# Fitting a nanobody to the helices of uL29

The target was large ribosomal subunit protein uL29 from a Candidatus Woesearchaeota archaeon, possibly a single domain of it. Its helices mix hydrophobic side chains with charges of both signs, so a binder must cover nonpolar surface without leaving buried charges unpaired. All structures and binding effects here were computed, not measured, and may be mistaken.

Target: MSRAMREIRSQSREELAKGLADLRKEMIKLGAERAKGAALKNPGEIARSRRAISRIMLALSEKEASAKHA

Starting nanobody: QVQLVESGGGPVEAGGSLRLSCAASGRTAIAAYMAWFRQAPGKEREFLSVLFVIGGSTSIADSVKGRFTMSRDPAKITVYLQMNGLKPEDTAVYYCAATNNWEVEDVDDPSQYADWGQGTQVTVSS

Modelled complex:
């Protein structure tokens, strides 16, 4: 398990939801900057951020499943 | 993409305490990790602590565990390094660093961090 996935799984639902919302807001901003022709400093930044979003969503799904089995 | 400015350094007597601040601006919401390093004269940069931006969980290097604590304000725009029980060997320039690489494994490796502050000097006298 990657370090990032370990860290994400250790966070509360509230902290994950906040981080997800923050990341999504930044992704919209980056998309708008690219549409205006701005060059990204790190070209892999969008791809890495999308993967982080997916990992956060997975962890939130796992927490919901665990709560139902409690 | 993240601009970092350290503050709070200065002279302090042995056994004393300081709290360093790192003000972050720019695209702070997409940073994955923020970290503190230090560099004493004639030595390489030394990892002190790292904070995972989502949730704010932290890890501390063994060499300073029990004396140094990393934290963050609730607004996520400032991180701190609380330093207690300071010793002359803690004298160094202290740096704040950030990375937006969510795939990093070696968080204690300075080369993993793209954004650095200018540093703040801490001088511990006996």
């Amino acid at each position: 398990m990657s370090r990032a996935m370990r860290e994400i799984r250790s966070q509360s639902r509230e902290e994950l939801a906040k981080g997800l919302a923050d990341l999504r807001k930044e992704m919209i901003k980056l998309g708008a900057e690219r549409a205006k022709g701005a060059a990204l400093k790190n070209p892999g930044e969008i791809a890495r951020s999308r993967r982080a979003i997916s990992r956060i969503m997975l962890a939130l799904s796992e927490k919901e499943a665990s709560a139902k089995h409690a | 993409q993240v601009q970092l400015v350290e503050s709070g350094g200065g002279p302090v007597e042995a056994g004393g305490s300081l709290r360093l601040s790192c003000a972050a601006s720019g695209r702070t919401a997409i940073a994955a990790y923020m970290a503190w390093f230090r560099q004493a004269p004639g030595k390489e940069r030394e990892f002190l602590s790292v904070l995972f931006v989502i949730g704010g969980s932290t890890s501390i290097a063994d060499s300073v565990k029990g004396r140094f604590t990393m934290s963050r304000d609730p607004a996520k725009i400032t991180v701190y390094l609380q330093m207690n029980g300071l010793k002359p060997e803690d004298t160094a320039v202290y740096y704040c660093a950030a990375t937006n690489n969510w795939e990093v494994e070696d968080v204690d490796d300075p080369s993993q961090y793209a954004d650095w502050g200018q540093g703040t000097q801490v001088t511990v006298s006996s």

Numbering runs sequentially along each chain, not by an antibody scheme. Every edit was made to the nanobody, in the current lead of the time.

## Trial 1

Q112→V replaced a CDR3 residue with no lasting target contact. The edit was expected to help and became the current lead. Valine made no contact either, and binder A29 lost target D22, so the contacts did not explain the gain.

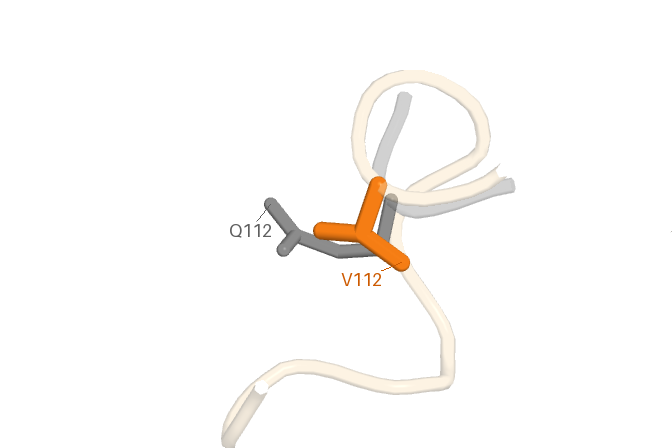
Q112→V, with no target residue close enough to draw; close-ups show old side chains gray, new ones orange and target residues blue. Throughout, dashed lines are the polar contacts of just the one model drawn; a bond that most other predictions lack is treated as absent in the text.

## Trial 2

I54→L, S57→R and P110→E came together. In CDR2, I54 lay against target L16, G19 and I56, its backbone hydrogen-bonded to Q11, while S57 bonded to target E7. P110 made no contact.

The set was expected to hurt. Arginine formed a salt bridge with target E7, and leucine added target I8 but lost the backbone bond, a possible cost. E110 touched nothing.

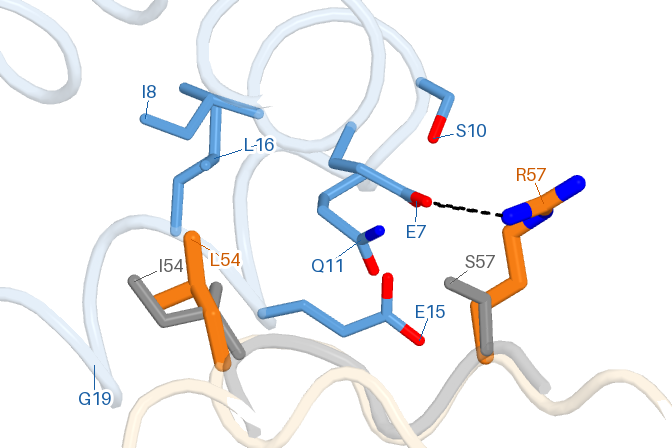
I54→L and S57→R near target E7, I8, Q11 and L16.

## Trial 3

I54→V shortened the side chain beside target L16 and I56. It came with V104→N and V107→A in CDR3, where V104 grazed target R3 and V107 rested against it.

These edits were expected to hurt badly, and no reliable complex emerged. Trimming nonpolar side chains may have loosened both patches.

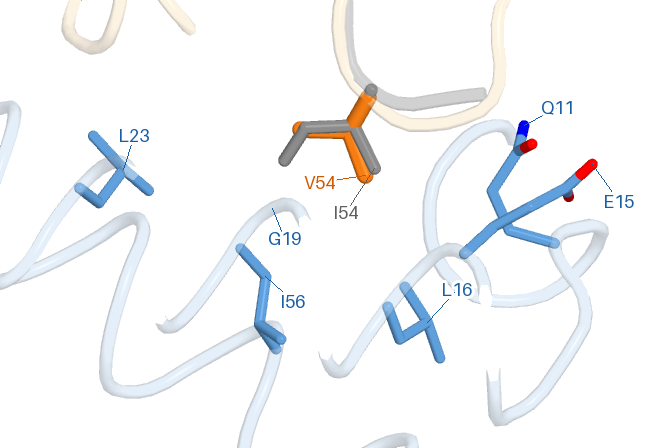
I54→V near target L16, G19 and I56.

## Trial 4

N100→T changed a CDR3 residue lying against target E45. Expected to help, it became the current lead. Threonine kept that contact, while binder A29 regained target D22 and binder I30 reached target E45. The branched side chain may have steadied the neighbouring loops.

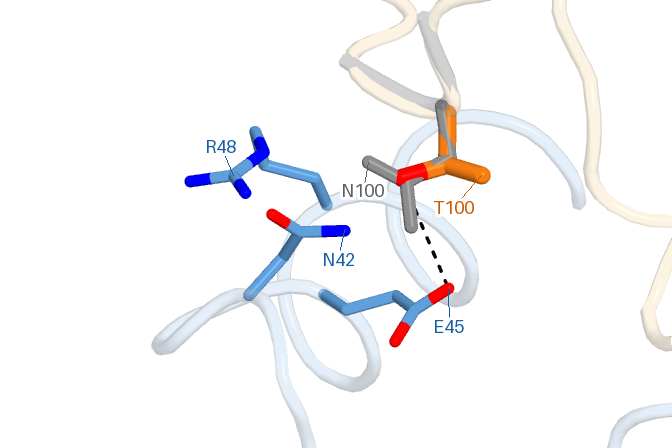
N100→T near target N42, E45 and R48.

## Trial 5

V104→A trimmed a residue that only brushed target R3. It was expected to make little difference and was not kept. Alanine brushed R3 too, suggesting that valine's extra carbons contributed little.

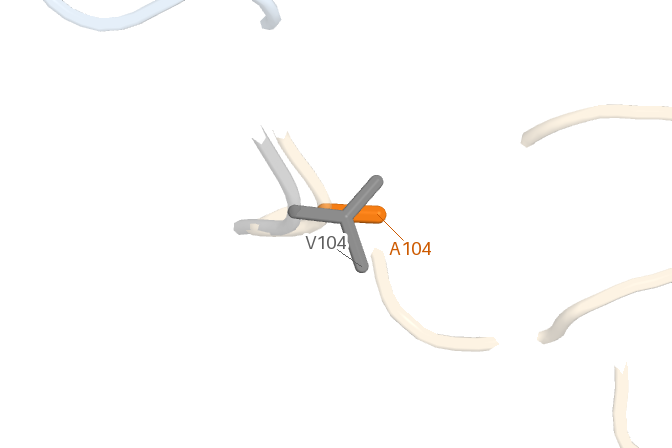
V104→A, with no target residue close enough to draw.

## Trial 6

This trial combined I30→T, E103→L and V107→L. In CDR1, I30 contacted target L23, E26, L30 and E45. E103 lay along target R48 and formed salt bridges with R51 and R55, while V107 met target R3.

The combination was expected to hurt severely and gave no trustworthy pose. Removing the arginines' acidic partner was a plausible cause, though it was not tested alone.

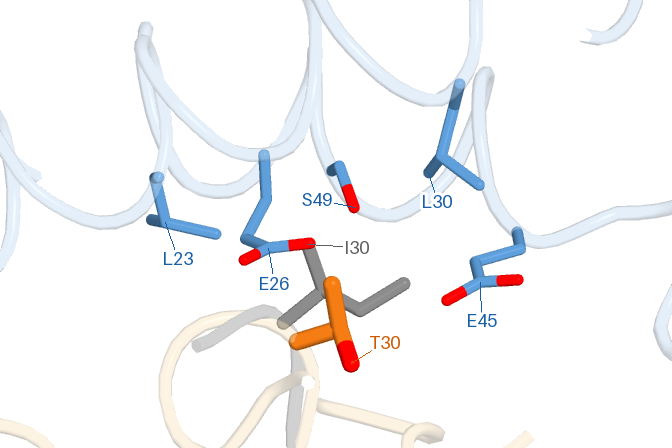
I30→T near target L23, E26, L30 and E45.

## Trial 7

G55→R, V107→E and D115→E were tried together. G55 skimmed target Q11 and E15, V107 leaned on target R3, and D115 paired with target K41.

The trio was expected to hurt greatly, leaving the binder's placement uncertain. Although the charges looked complementary, arginine may not have fitted where glycine sat.

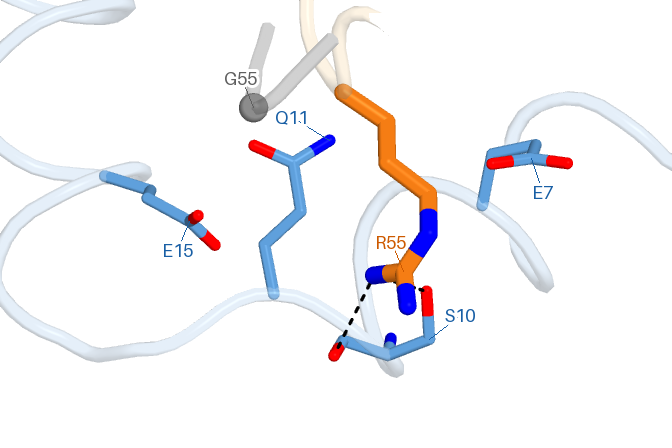
G55→R near target E7, Q11 and E15.

## Trial 8

I30→K, T100→K and V107→W enlarged three side chains. I30 sat by target L23, E26, L30 and E45, T100 by target E45, and V107 by target R3.

These edits were expected to hurt heavily, and no convincing complex formed. Crowding may have outweighed any attraction between the lysines and nearby glutamates.

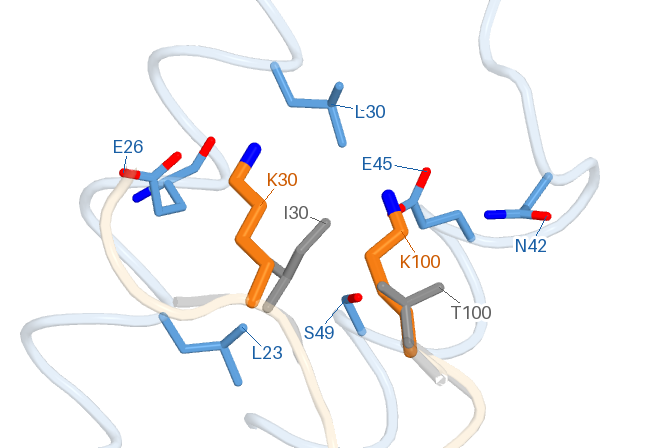
I30→K and T100→K laid onto the earlier pose, near target L23, E26 and E45.

## Trial 9

I30→L altered the same CDR1 contact, alongside V50→Y and S57→T in CDR2. V50 scarcely reached target R3, and S57 hydrogen-bonded to target E7.

Together they were expected to help, and the variant became the current lead. Leucine retained only target E26, tyrosine bonded to target R3 and E7, and threonine to target Q11. Binder E105 gained a backbone bond to target R3, while binder I54 left target G19. The new hydrogen bonds may have paid for the lost packing, but no edit could be credited alone.

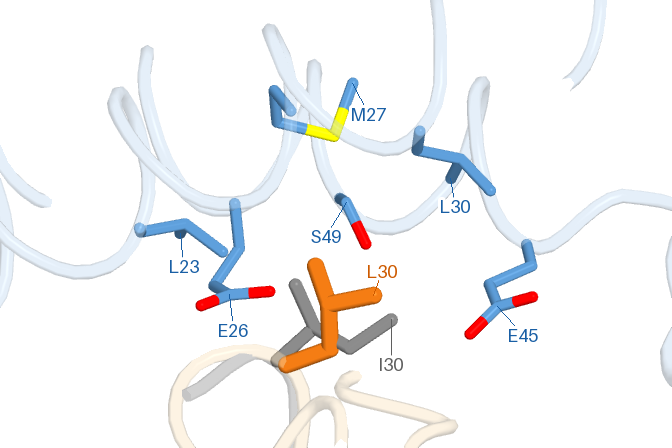
I30→L near target L23, E26, M27 and L30.

## Trial 10

D115→N removed a CDR3 charge that by then had no stable target contact. Expected neither to help nor to hurt, it was set aside. Asparagine also stayed clear, so the charge seemed dispensable.

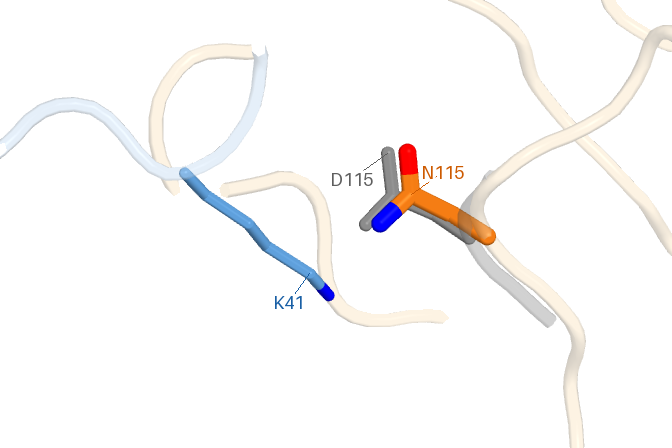
D115→N near target K41.

## Trial 11

D115→L made the same unengaged position hydrophobic. This was expected to hurt substantially. Leucine touched nothing, but binder N101 lost its hydrogen bond to target R48, and binder I54 traded target Q11 and E15 for G19. Binder E105 gained a salt bridge with target R6. Since asparagine was tolerated, a small polar residue here may support the shape of CDR3.

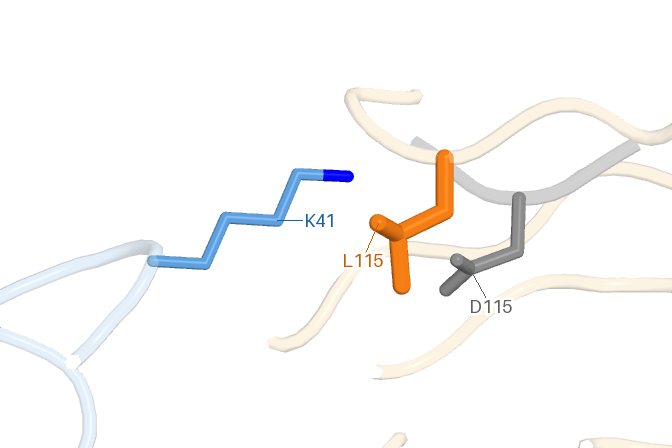
D115→L near target K41.

## Trial 12

L30→I, F52→H and E103→D came next. Binder L30 touched target E26, F52 covered target E7 and I8, and E103 paired with target R51 and R55.

The set was expected to hurt. Aspartate kept the salt bridges and isoleucine added target E45, but histidine lost target I8. Binder Y33 also left target R3, and binder N101 lost its bond to target R48. Poorer nonpolar coverage by histidine may have contributed.

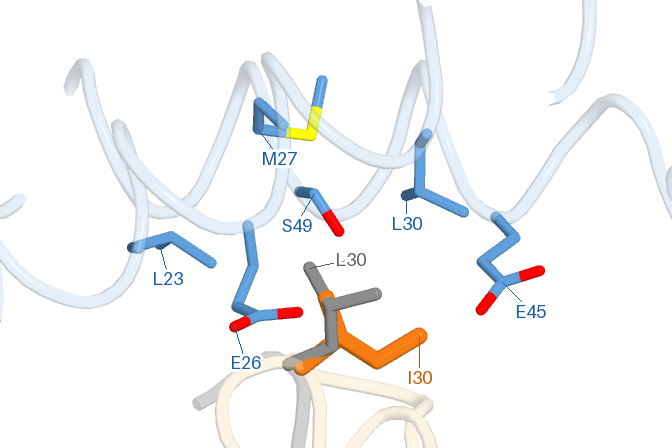
L30→I near target L23, E26 and E45.

## Trial 13

L30→V, F52→L and T57→E changed residues touching, respectively, target E26, target E7 and I8, and target Q11. The edits were expected to hurt sharply, with no dependable pose. Losing the aromatic ring, or placing an acid near target E7, could have been responsible.

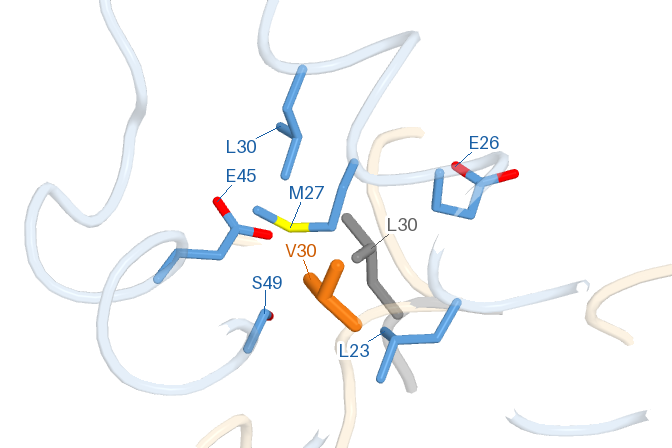
L30→V near target L23, E26 and M27.

## Trial 14

V104→A was retried in the newer lead, where valine still only skimmed target R3. Again it was expected to change little and was not adopted. Alanine kept the same marginal contact.

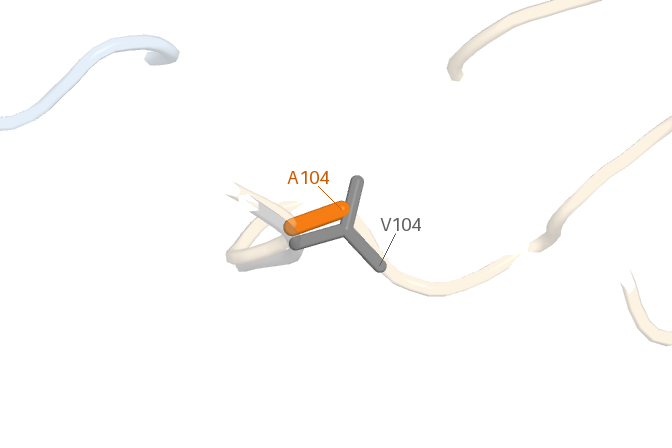
V104→A, with no target residue near enough to show.

## Trial 15

A114→D put an acid at a CDR3 position without a regular target contact. Its expected effect was about neutral, and the current lead stayed. Aspartate merely grazed target K41 and N42, probably too loosely to matter, while binder I54 regained target G19.

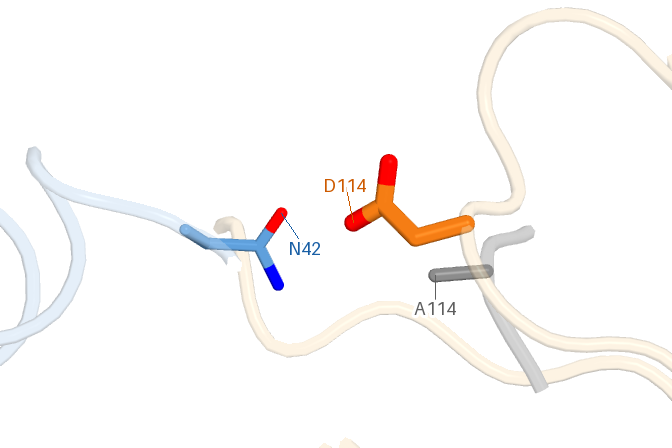
A114→D near target N42.

## Trial 16

Y50→V, V53→T and V104→A were combined. Y50 hydrogen-bonded to target R3 and E7, V53 had no contact, and V104 brushed target R3.

This set was expected to help and became the current lead. V50 and A104 only grazed target R3, T53 stayed clear, and binder E105 lost a backbone bond to R3. However, binder Y33 now bonded to target R3, T57 bonded to target E7, and I54 met target G19. Neighbours thus seemed able to take over from Y50. Because V104→A alone had been neutral, the CDR2 edits were the likelier source of the gain.

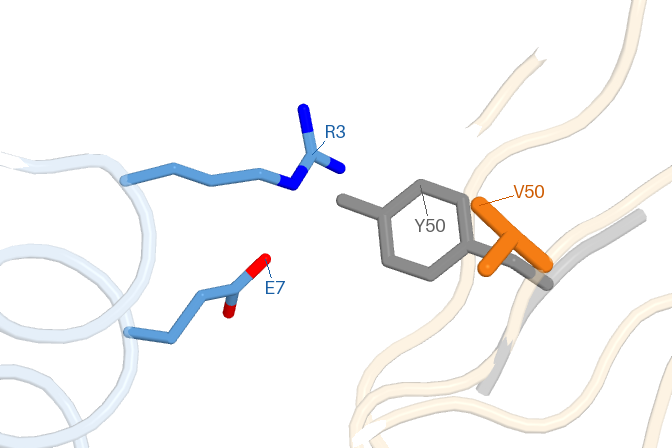
Y50→V near target R3 and E7.

## Trial 17

L30→G accompanied A104→Y and E105→Y. Binder L30 rested on target E26 and M27, A104 grazed target R3, and E105 bonded to that arginine's backbone.

The edits were expected to hurt badly, and the complex could not be reliably placed. Glycine may have left a gap while the tyrosines crowded the target's N-terminal end.

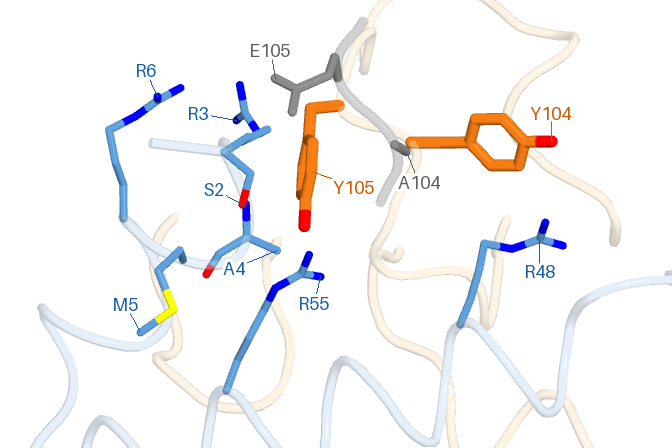
E105→Y and A104→Y laid onto the earlier pose, near target S2, R3 and R6.

## Trial 18

I54→E, T100→K and E103→R each altered a charge. I54 nestled against target Q11, L16, G19 and I56, T100 bonded to target E45, and E103 paired with target R51 and R55.

Expected to hurt severely, they yielded no credible pose. An acid in a nonpolar patch and an arginine facing arginines were both likely liabilities.

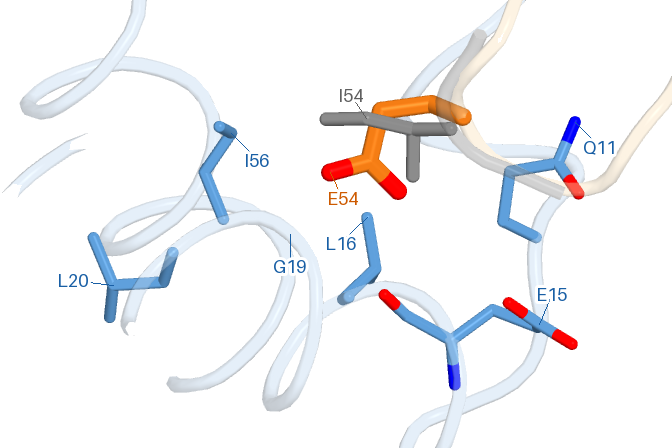
I54→E laid onto the earlier pose, near target E15, L16 and I56.

## Trial 19

R27→N and Y33→E in CDR1 came with T57→L. R27 formed salt bridges with target E26 and E33, Y33 lay against and bonded to target R3, and T57 bonded to target E7.

The set was expected to hurt greatly, and no clear binding arrangement emerged. Disrupting several polar pairings at once may explain it.

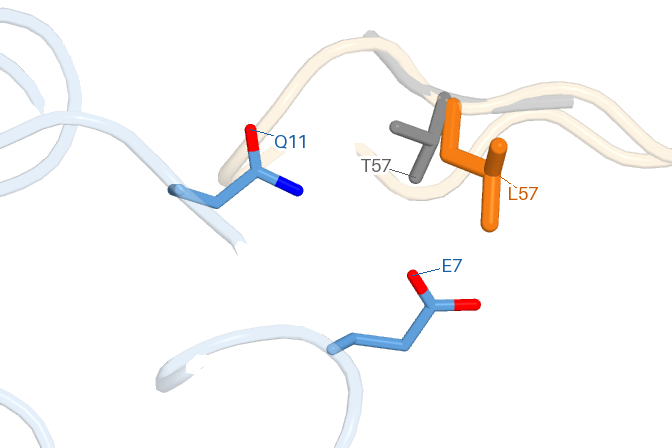
T57→L laid onto the earlier pose, near target E7 and Q11.

## What this target wants

The best design came from trial 16 and carried I30→L, V53→T, S57→T, N100→T, V104→A and Q112→V. It was predicted to bind far better than the start, though its modelled interface was only moderately certain.

Final nanobody: QVQLVESGGGPVEAGGSLRLSCAASGRTALAAYMAWFRQAPGKEREFLSVLFTIGGTTSIADSVKGRFTMSRDPAKITVYLQMNGLKPEDTAVYYCAATTNWEAEDVDDPSVYADWGQGTQVTVSS

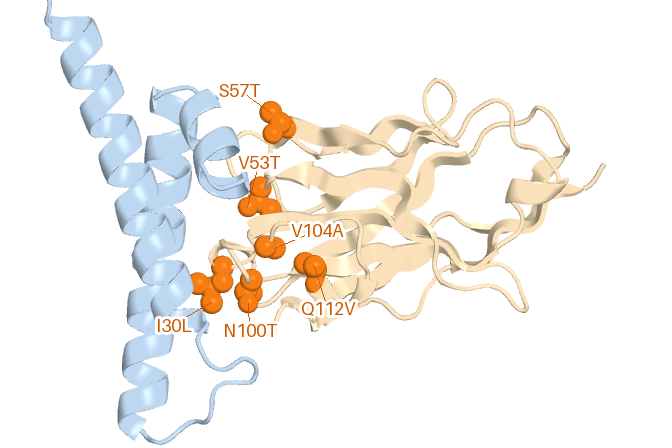
The final complex, with the target pale blue, the binder pale orange and changed side chains as orange spheres.

The predictions favored nonpolar contacts at binder F52 (target E7 and I8), I54 (target L16, G19 and I56), W102 (target L23 and A52) and V107 (target R3), with leucine or isoleucine at binder position 30. W102 was never varied.

Around these, they favored complementary charges, with binder R27 facing target E26 and E33, and binder E103 facing target R51 and R55. Small hydroxyl side chains suited binder positions 57 and 100, beside target E7 and E45, while binder Y33 and E105 hydrogen-bonded to target R3. Binder position 115, near target K41, accepted aspartate or asparagine but not leucine.

The predictions disfavored shrinking or charging the nonpolar contacts, removing the acid at binder position 103, and adding bulk near it at 100, 104, 105 or 107. Those warnings came from combined edits, so each individual cost remained uncertain.